# Reading a Nanobody Interface on a DRBM Domain, One Mutation at a Time

A phenylalanine is the landmark of this site: a large, greasy ring on a target helix, with a glutamate nearby on the same helix and a strand edge of small and polar residues alongside. The target is a DRBM domain-containing protein from the mushroom Amanita muscaria, and the binder is a nanobody. Nobody has measured binding here: structures and effects alike are what a structure prediction model computes.

Target sequence: MSSQDQQQNQAQQVEHNRMWLNNFVQGRQLGNITYNDEENLQEQTWTATVQLNGTNIGTGQAGSKKGARENAAREGLAFLQSQHGN

Starting nanobody, the first template: EVQLVESGGGLVQPGGSLRLSCAASGRLSGITNMGWYRQAPGKGRELVAGITVRIDSAGYADSVKGRFTISRDNAKNTLYLQMNSLRPEDTAVYYCAFLKALGGGYPGDYEVYWGQGTLVTVSS

Numbering runs sequentially along each chain, not by an antibody scheme. The phenylalanine is target F79 and the glutamate is target E75. In the starting model, binder N33 and L99 touch both, while binder T52, R54 and I55 lie along the target's strands. Each design below is compared with the current template.

## Around the phenylalanine

What does G35H do? Binder G35 is in CDR1, just grazing target F79. Histidine adds a ring where there was no side chain.

Result: G35H is predicted to be deleterious, and the template stays. The model gives no reliable placement for H35, so its contacts cannot be read. A likely reason is size: a bulky group so close to F79 may not fit.

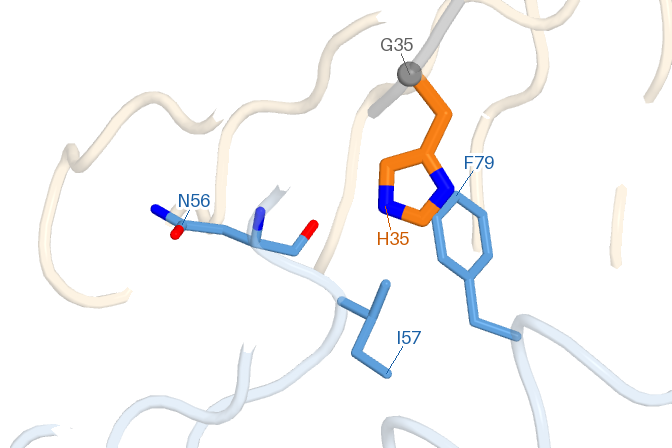
Close-up of G35H laid onto the template's pose, with the old side chain gray, the new one orange and target residues N56, I57 and F79 blue. Throughout, dashed lines are the polar contacts of just the one model drawn; the text counts only contacts that most of the models share.

Next, L99G. Binder L99, in CDR3, rests against target E75 and F79. Can the interface spare that side chain?

Result: the mutation is predicted to be deleterious, so L99 remains. No dependable pose emerges for G99. Glycine has no side chain with which to cover F79, which probably costs nonpolar contact.

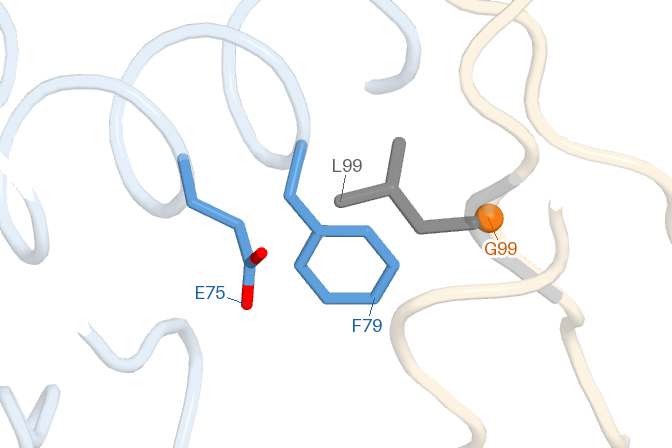
Close-up of L99G, with target residues E75 and F79.

## Along the strand edge

Consider T52N/A58T/V112D. In CDR2, binder T52 contacts target N56, G58 and T59, while A58 only brushes N56. In CDR3, V112 sits against target S82. How does the triple design compare?

Result: together these mutations are predicted to be deleterious, and none is kept. The new side chains have no pose worth interpreting. The aspartate puts a charge where a nonpolar side chain was, but the blame cannot be divided among the three.

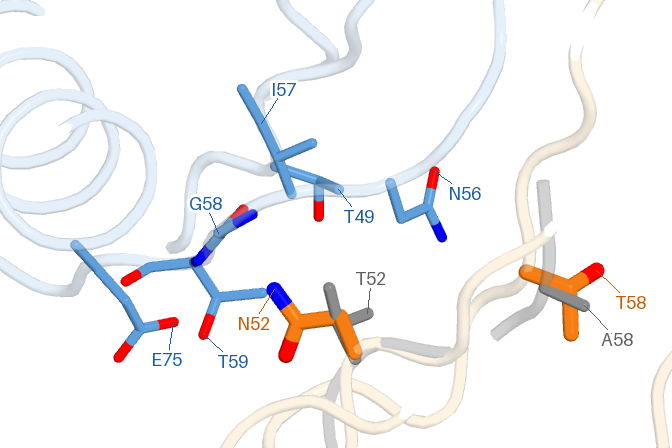
Close-up of T52N/A58T laid onto the template's pose, with target residues T49, N56, I57, G58, T59 and E75.

What about G59S? Binder G59, also in CDR2, lies lightly against target G54, T55 and N56. Serine is a small, polar addition.

Result: even this is predicted to be deleterious; the template keeps G59. S59 has no well-defined position in the model. Space beside these three residues may be too tight for an extra side chain.

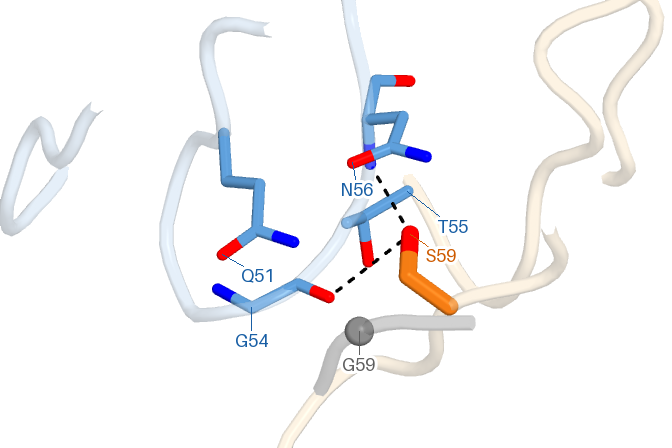
Close-up of G59S, with target residues Q51, G54, T55 and N56.

Now N33W, in CDR1. The side chain of binder N33 hydrogen-bonds to the backbone of target I57 and also touches E75 and F79. Would a large aromatic do as well there?

Result: N33W is predicted to be deleterious and is not carried forward. W33 is not placed with confidence. Tryptophan is far larger than asparagine and lacks its amide, so it probably cannot stand in for it.

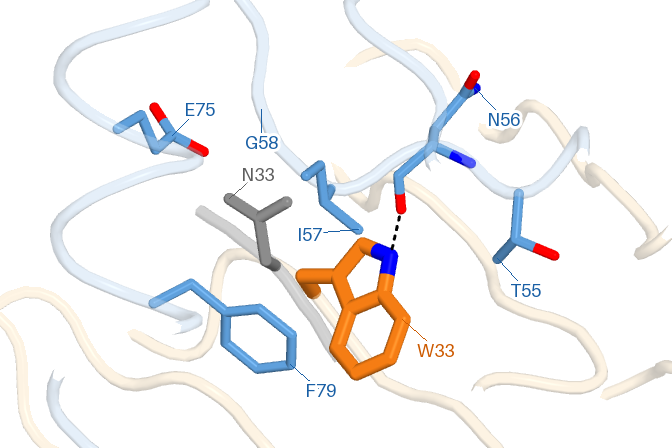
Close-up of N33W, with target residues T55, N56, I57, G58, E75 and F79.

G35Q/I55M/V112I changes three loops at once. Binder G35 skims target F79, I55 in CDR2 contacts T49 and T59, and V112 meets S82. What is the combined effect?

Result: the triple is predicted to be deleterious, leaving the template as it was. None of the three new residues can be located reliably. Each has a longer side chain than the one it replaces, so crowding is possible, but no single mutation can be held responsible.

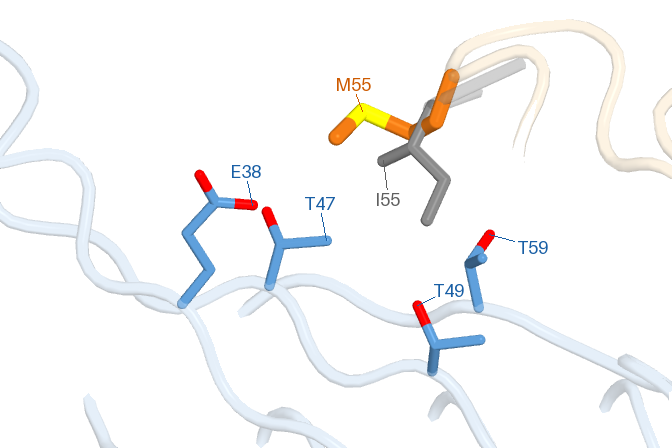
Close-up of I55M laid onto the template's pose, with target residues E38, T47, T49 and T59.

S57R is a single change in CDR2. The backbone of binder S57 hydrogen-bonds to target N56. Since arginine also has a backbone, does the swap matter?

Result: it does, as S57R is predicted to be deleterious, and S57 stays. R57 has no pose firm enough to describe. The long, charged side chain may be hard to accommodate so close to the target.

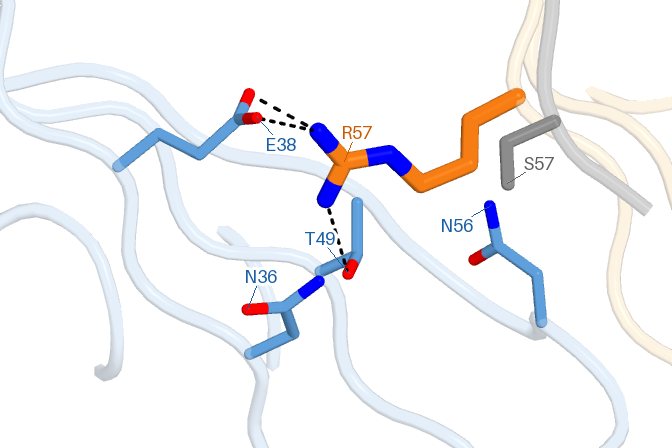
Close-up of S57R, with target residues N36, E38, T49 and N56.

## Three loops at once

T32V/A58K/A97P touches all three CDRs. Binder T32 lies near target E75, A58 near N56, and A97 near F79, each with only marginal contact. What happens when all three change?

Result: the combination is predicted to be strongly beneficial and becomes the template. P97 now sits against F79 and Q83, and V32 against E75, while K58 still only grazes N56. Elsewhere, R45 bonds to the backbone of Q83, T52 to N56 and Y110 to E75. In exchange, R54 loses its packing on T59 and Q61, and I55 its contact with T49. Added nonpolar contact at F79 probably helps, but the mutations were not tested separately.

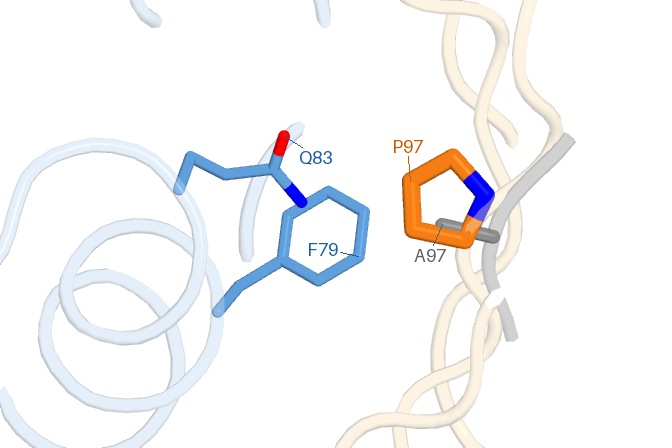
Close-up of A97P, with target residues F79 and Q83.

## Position 52, facing the strands

Try T52Y on this new template. Binder T52 now hydrogen-bonds to target N56 and contacts N56, G58 and T59. Tyrosine keeps a hydroxyl but adds a ring.

Result: T52Y is predicted to be strongly deleterious, and T52 is retained. Y52 cannot be placed with any assurance. Keeping a hydroxyl is evidently not enough; the ring's bulk is the likelier problem.

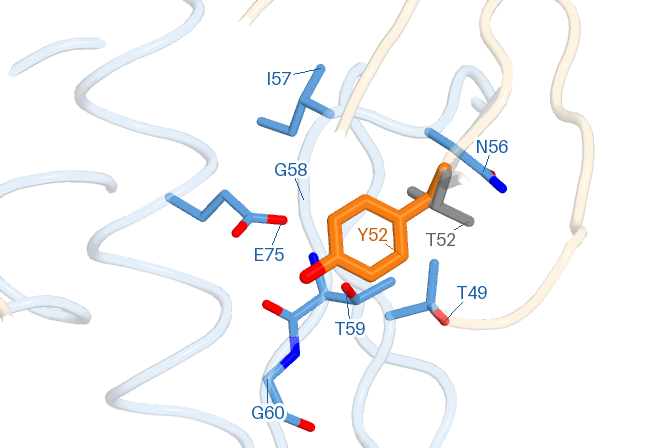
Close-up of T52Y laid onto the template's pose, with target residues T49, N56, I57, G58, T59, G60 and E75.

And T52L, at the same position? Leucine gives up the hydroxyl, and with it the bond to target N56, for a branched nonpolar side chain.

Result: T52L is predicted to be beneficial, and L52 enters the template. It lies against target T49, N56 and G58, and R45 gains contact with Q83. V32 no longer packs against E75, R54 loses its hydrogen bond to T59, and I55 its contact there. A mid-sized nonpolar side chain seems to suit this patch better than a polar one.

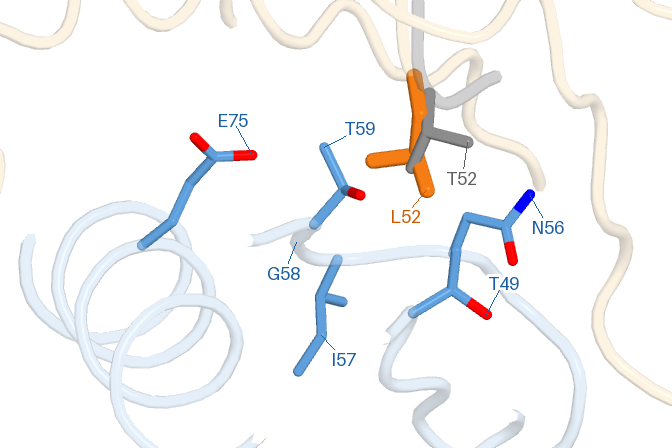
Close-up of T52L, with target residues T49, N56, I57, G58, T59 and E75.

## From the S82 helix back to the strands

V112G removes a side chain from CDR3. Binder V112 rests against target S82. Is that contact needed?

Result: V112G is predicted to be beneficial, and G112 joins the template. G112 merely skims S82, L99 loses its contact with E75, and W114 loses Q83. Fewer contacts accompany a better prediction, so the contacts do not explain this gain.

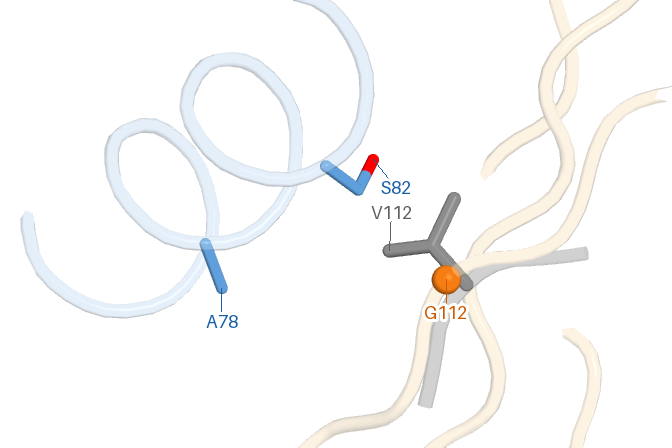
Close-up of V112G, with target residues A78 and S82.

L52P/F98I/L99F reshapes two loops. Binder L52 contacts target T49, N56, I57 and G58; in CDR3, F98 lies at the margin of F79, and L99 covers A78 and F79. Do the replacements serve as well?

Result: the triple is predicted to be strongly deleterious, so the template is unchanged. The model commits to no pose for the new residues. Proline is more rigid than leucine and may fit the loop poorly, but the mutations cannot be separated.

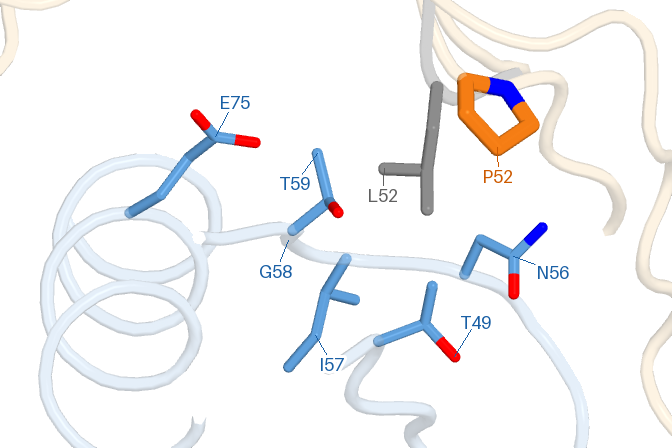
Close-up of L52P laid onto the template's pose, with target residues T49, N56, I57, G58, T59 and E75.

N33D/S57G/Y110L alters three polar residues. Binder N33 bonds to the backbone of target I57 and touches E75 and F79. S57 hydrogen-bonds to N56 through its backbone and again through its side chain. Y110, in CDR3, contacts R74, E75 and A78 and hydrogen-bonds to E75. Which matters more here, shape or polarity?

Result: the design is predicted to be strongly deleterious, and all three originals stay. No new contacts can be trusted. D33 would bring a negative charge near negative E75, while G57 and L110 lack side chains that can hydrogen-bond; any of these could contribute.

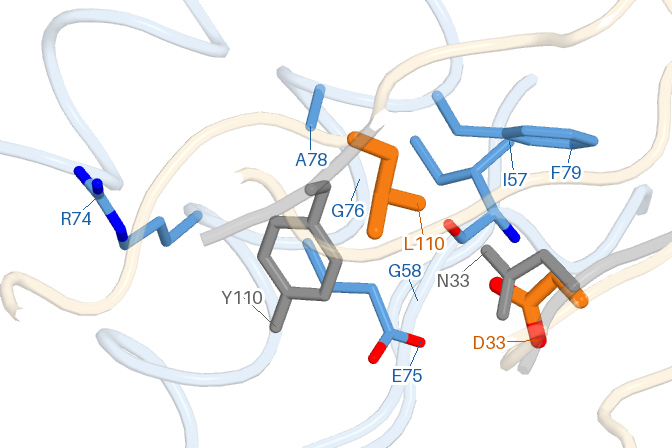
Close-up of Y110L/N33D laid onto the template's pose, with target residues I57, G58, R74, E75, G76, A78 and F79.

V32Y/G35W/Y106S moves bulk from CDR3 to CDR1. Binder V32 lies by target E75 and G35 by F79, both touching lightly, whereas Y106 contacts G60, Q61 and N71. Is the exchange tolerated?

Result: it is predicted to be strongly deleterious, and nothing is carried forward. The replacements have no settled position. Serine is too small to reproduce tyrosine's broad contact, and W35 adds bulk beside F79, but their shares are unknown.

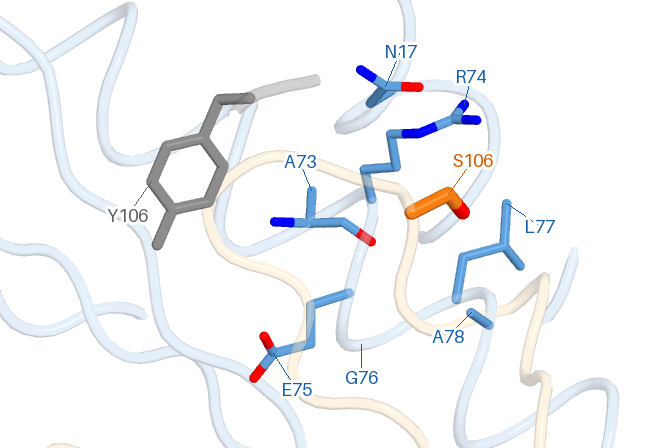
Close-up of Y106S laid onto the template's pose, with target residues N17, A73, R74, E75, G76, L77 and A78.

## Between helix and strands

R54W tests a charge. In the current template, binder R54, in CDR2, forms a salt bridge with target E75. Can an aromatic take over?

Result: R54W is predicted to be deleterious, and R54 is kept. W54 rests on T59, and V32 regains contact with E75, but Y106 loses G60, Q61 and N71. Uncharged tryptophan cannot form the salt bridge, a plausible part of the cost.

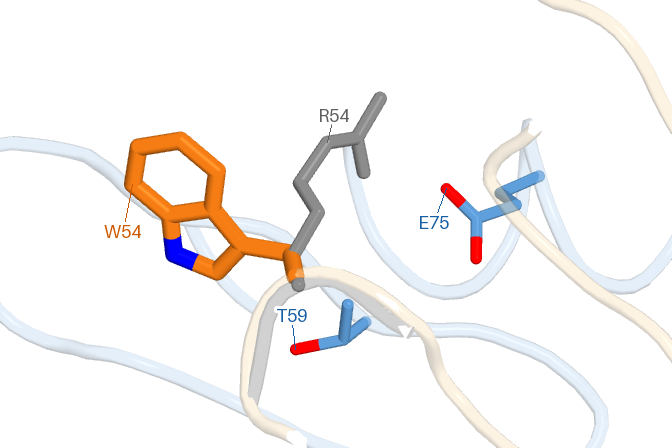
Close-up of R54W, with target residues T59 and E75.

L52F keeps position 52 nonpolar. Binder L52 touches target T49, N56, I57 and G58. Does a larger nonpolar side chain do better?

Result: L52F is predicted to be strongly deleterious, so L52 stays. F52 contacts N56, G58 and T59, but not T49 or I57. Nearby, the backbone hydrogen bonds from L47 to T55 and from S57 to N56 disappear. The larger ring probably disturbs this close fit.

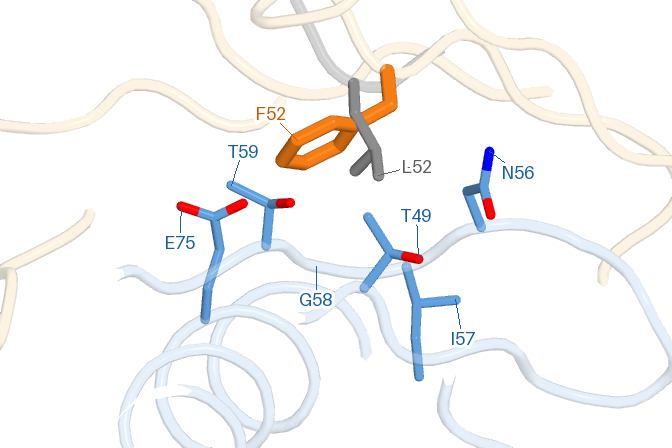
Close-up of L52F, with target residues T49, N56, I57, G58, T59 and E75.

Finally, G35F places a nonpolar ring where binder G35 only grazes target F79. Would ring against ring pay off?

Result: G35F is predicted to be strongly deleterious and is rejected. F35 does reach I57 and F79, and Y37 gains contact with F79 and a hydrogen bond to H84. Yet N33 switches its bond from the I57 backbone to E75 and leaves F79, and R45 no longer packs against Q83. The added bulk probably displaces better-placed neighbors.

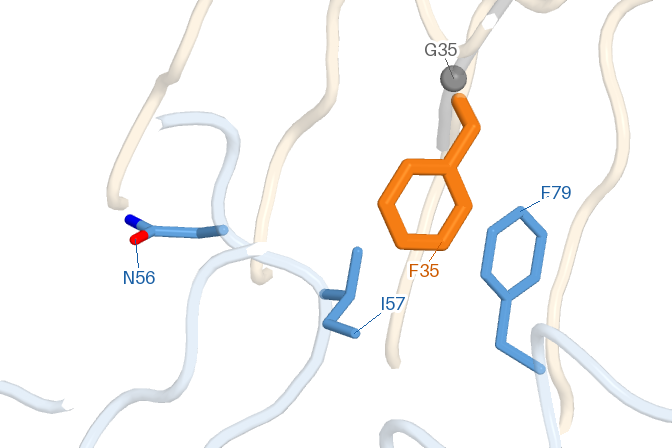
Close-up of G35F, with target residues N56, I57 and F79.

## The resulting design

The best design overall is the template formed by V112G. Relative to the start it carries T32V/T52L/A58K/A97P/V112G, and it is predicted to be strongly beneficial.

Final sequence: EVQLVESGGGLVQPGGSLRLSCAASGRLSGIVNMGWYRQAPGKGRELVAGILVRIDSKGYADSVKGRFTISRDNAKNTLYLQMNSLRPEDTAVYYCPFLKALGGGYPGDYEGYWGQGTLVTVSS

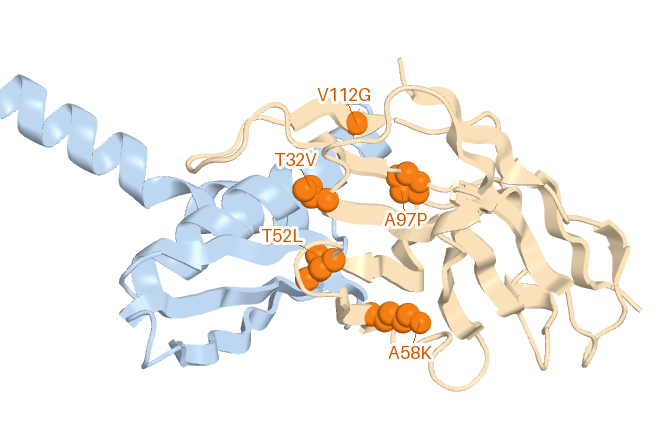
The whole final complex, with the target pale blue, the binder pale orange and the side chains that differ from the start shown as orange spheres.

## What this target wants from a binder

Around target F79, the predictions favor compact nonpolar cover: L99 and, probably, P97, though A97P was tested only alongside T32V and A58K. They also favor leaving position 35 as glycine. Histidine and phenylalanine each fare worse there alone, and glutamine and tryptophan do so in combinations.

Along the strand edge, position 52 favors leucine. Threonine is weaker, and the single changes to tyrosine and phenylalanine are strongly unfavorable, so being nonpolar is not enough; size matters too. G59 is best left bare, and S57 is best kept.

Near target E75, the predictions favor complementary polar groups: a positive charge at R54 and, more tentatively, the hydrogen-bonding Y110. N33 looks valuable for its bond to the I57 backbone; tryptophan is unfavorable there, and aspartate is suspect but untested alone. Y106 offers broad contact with G60, Q61 and N71, though its loss was tested only in a combination.

Beside S82, glycine at position 112 is favored over valine, for reasons the contacts leave open. The general caution is against adding bulk where the binder already sits close: a new contact can cost several good ones.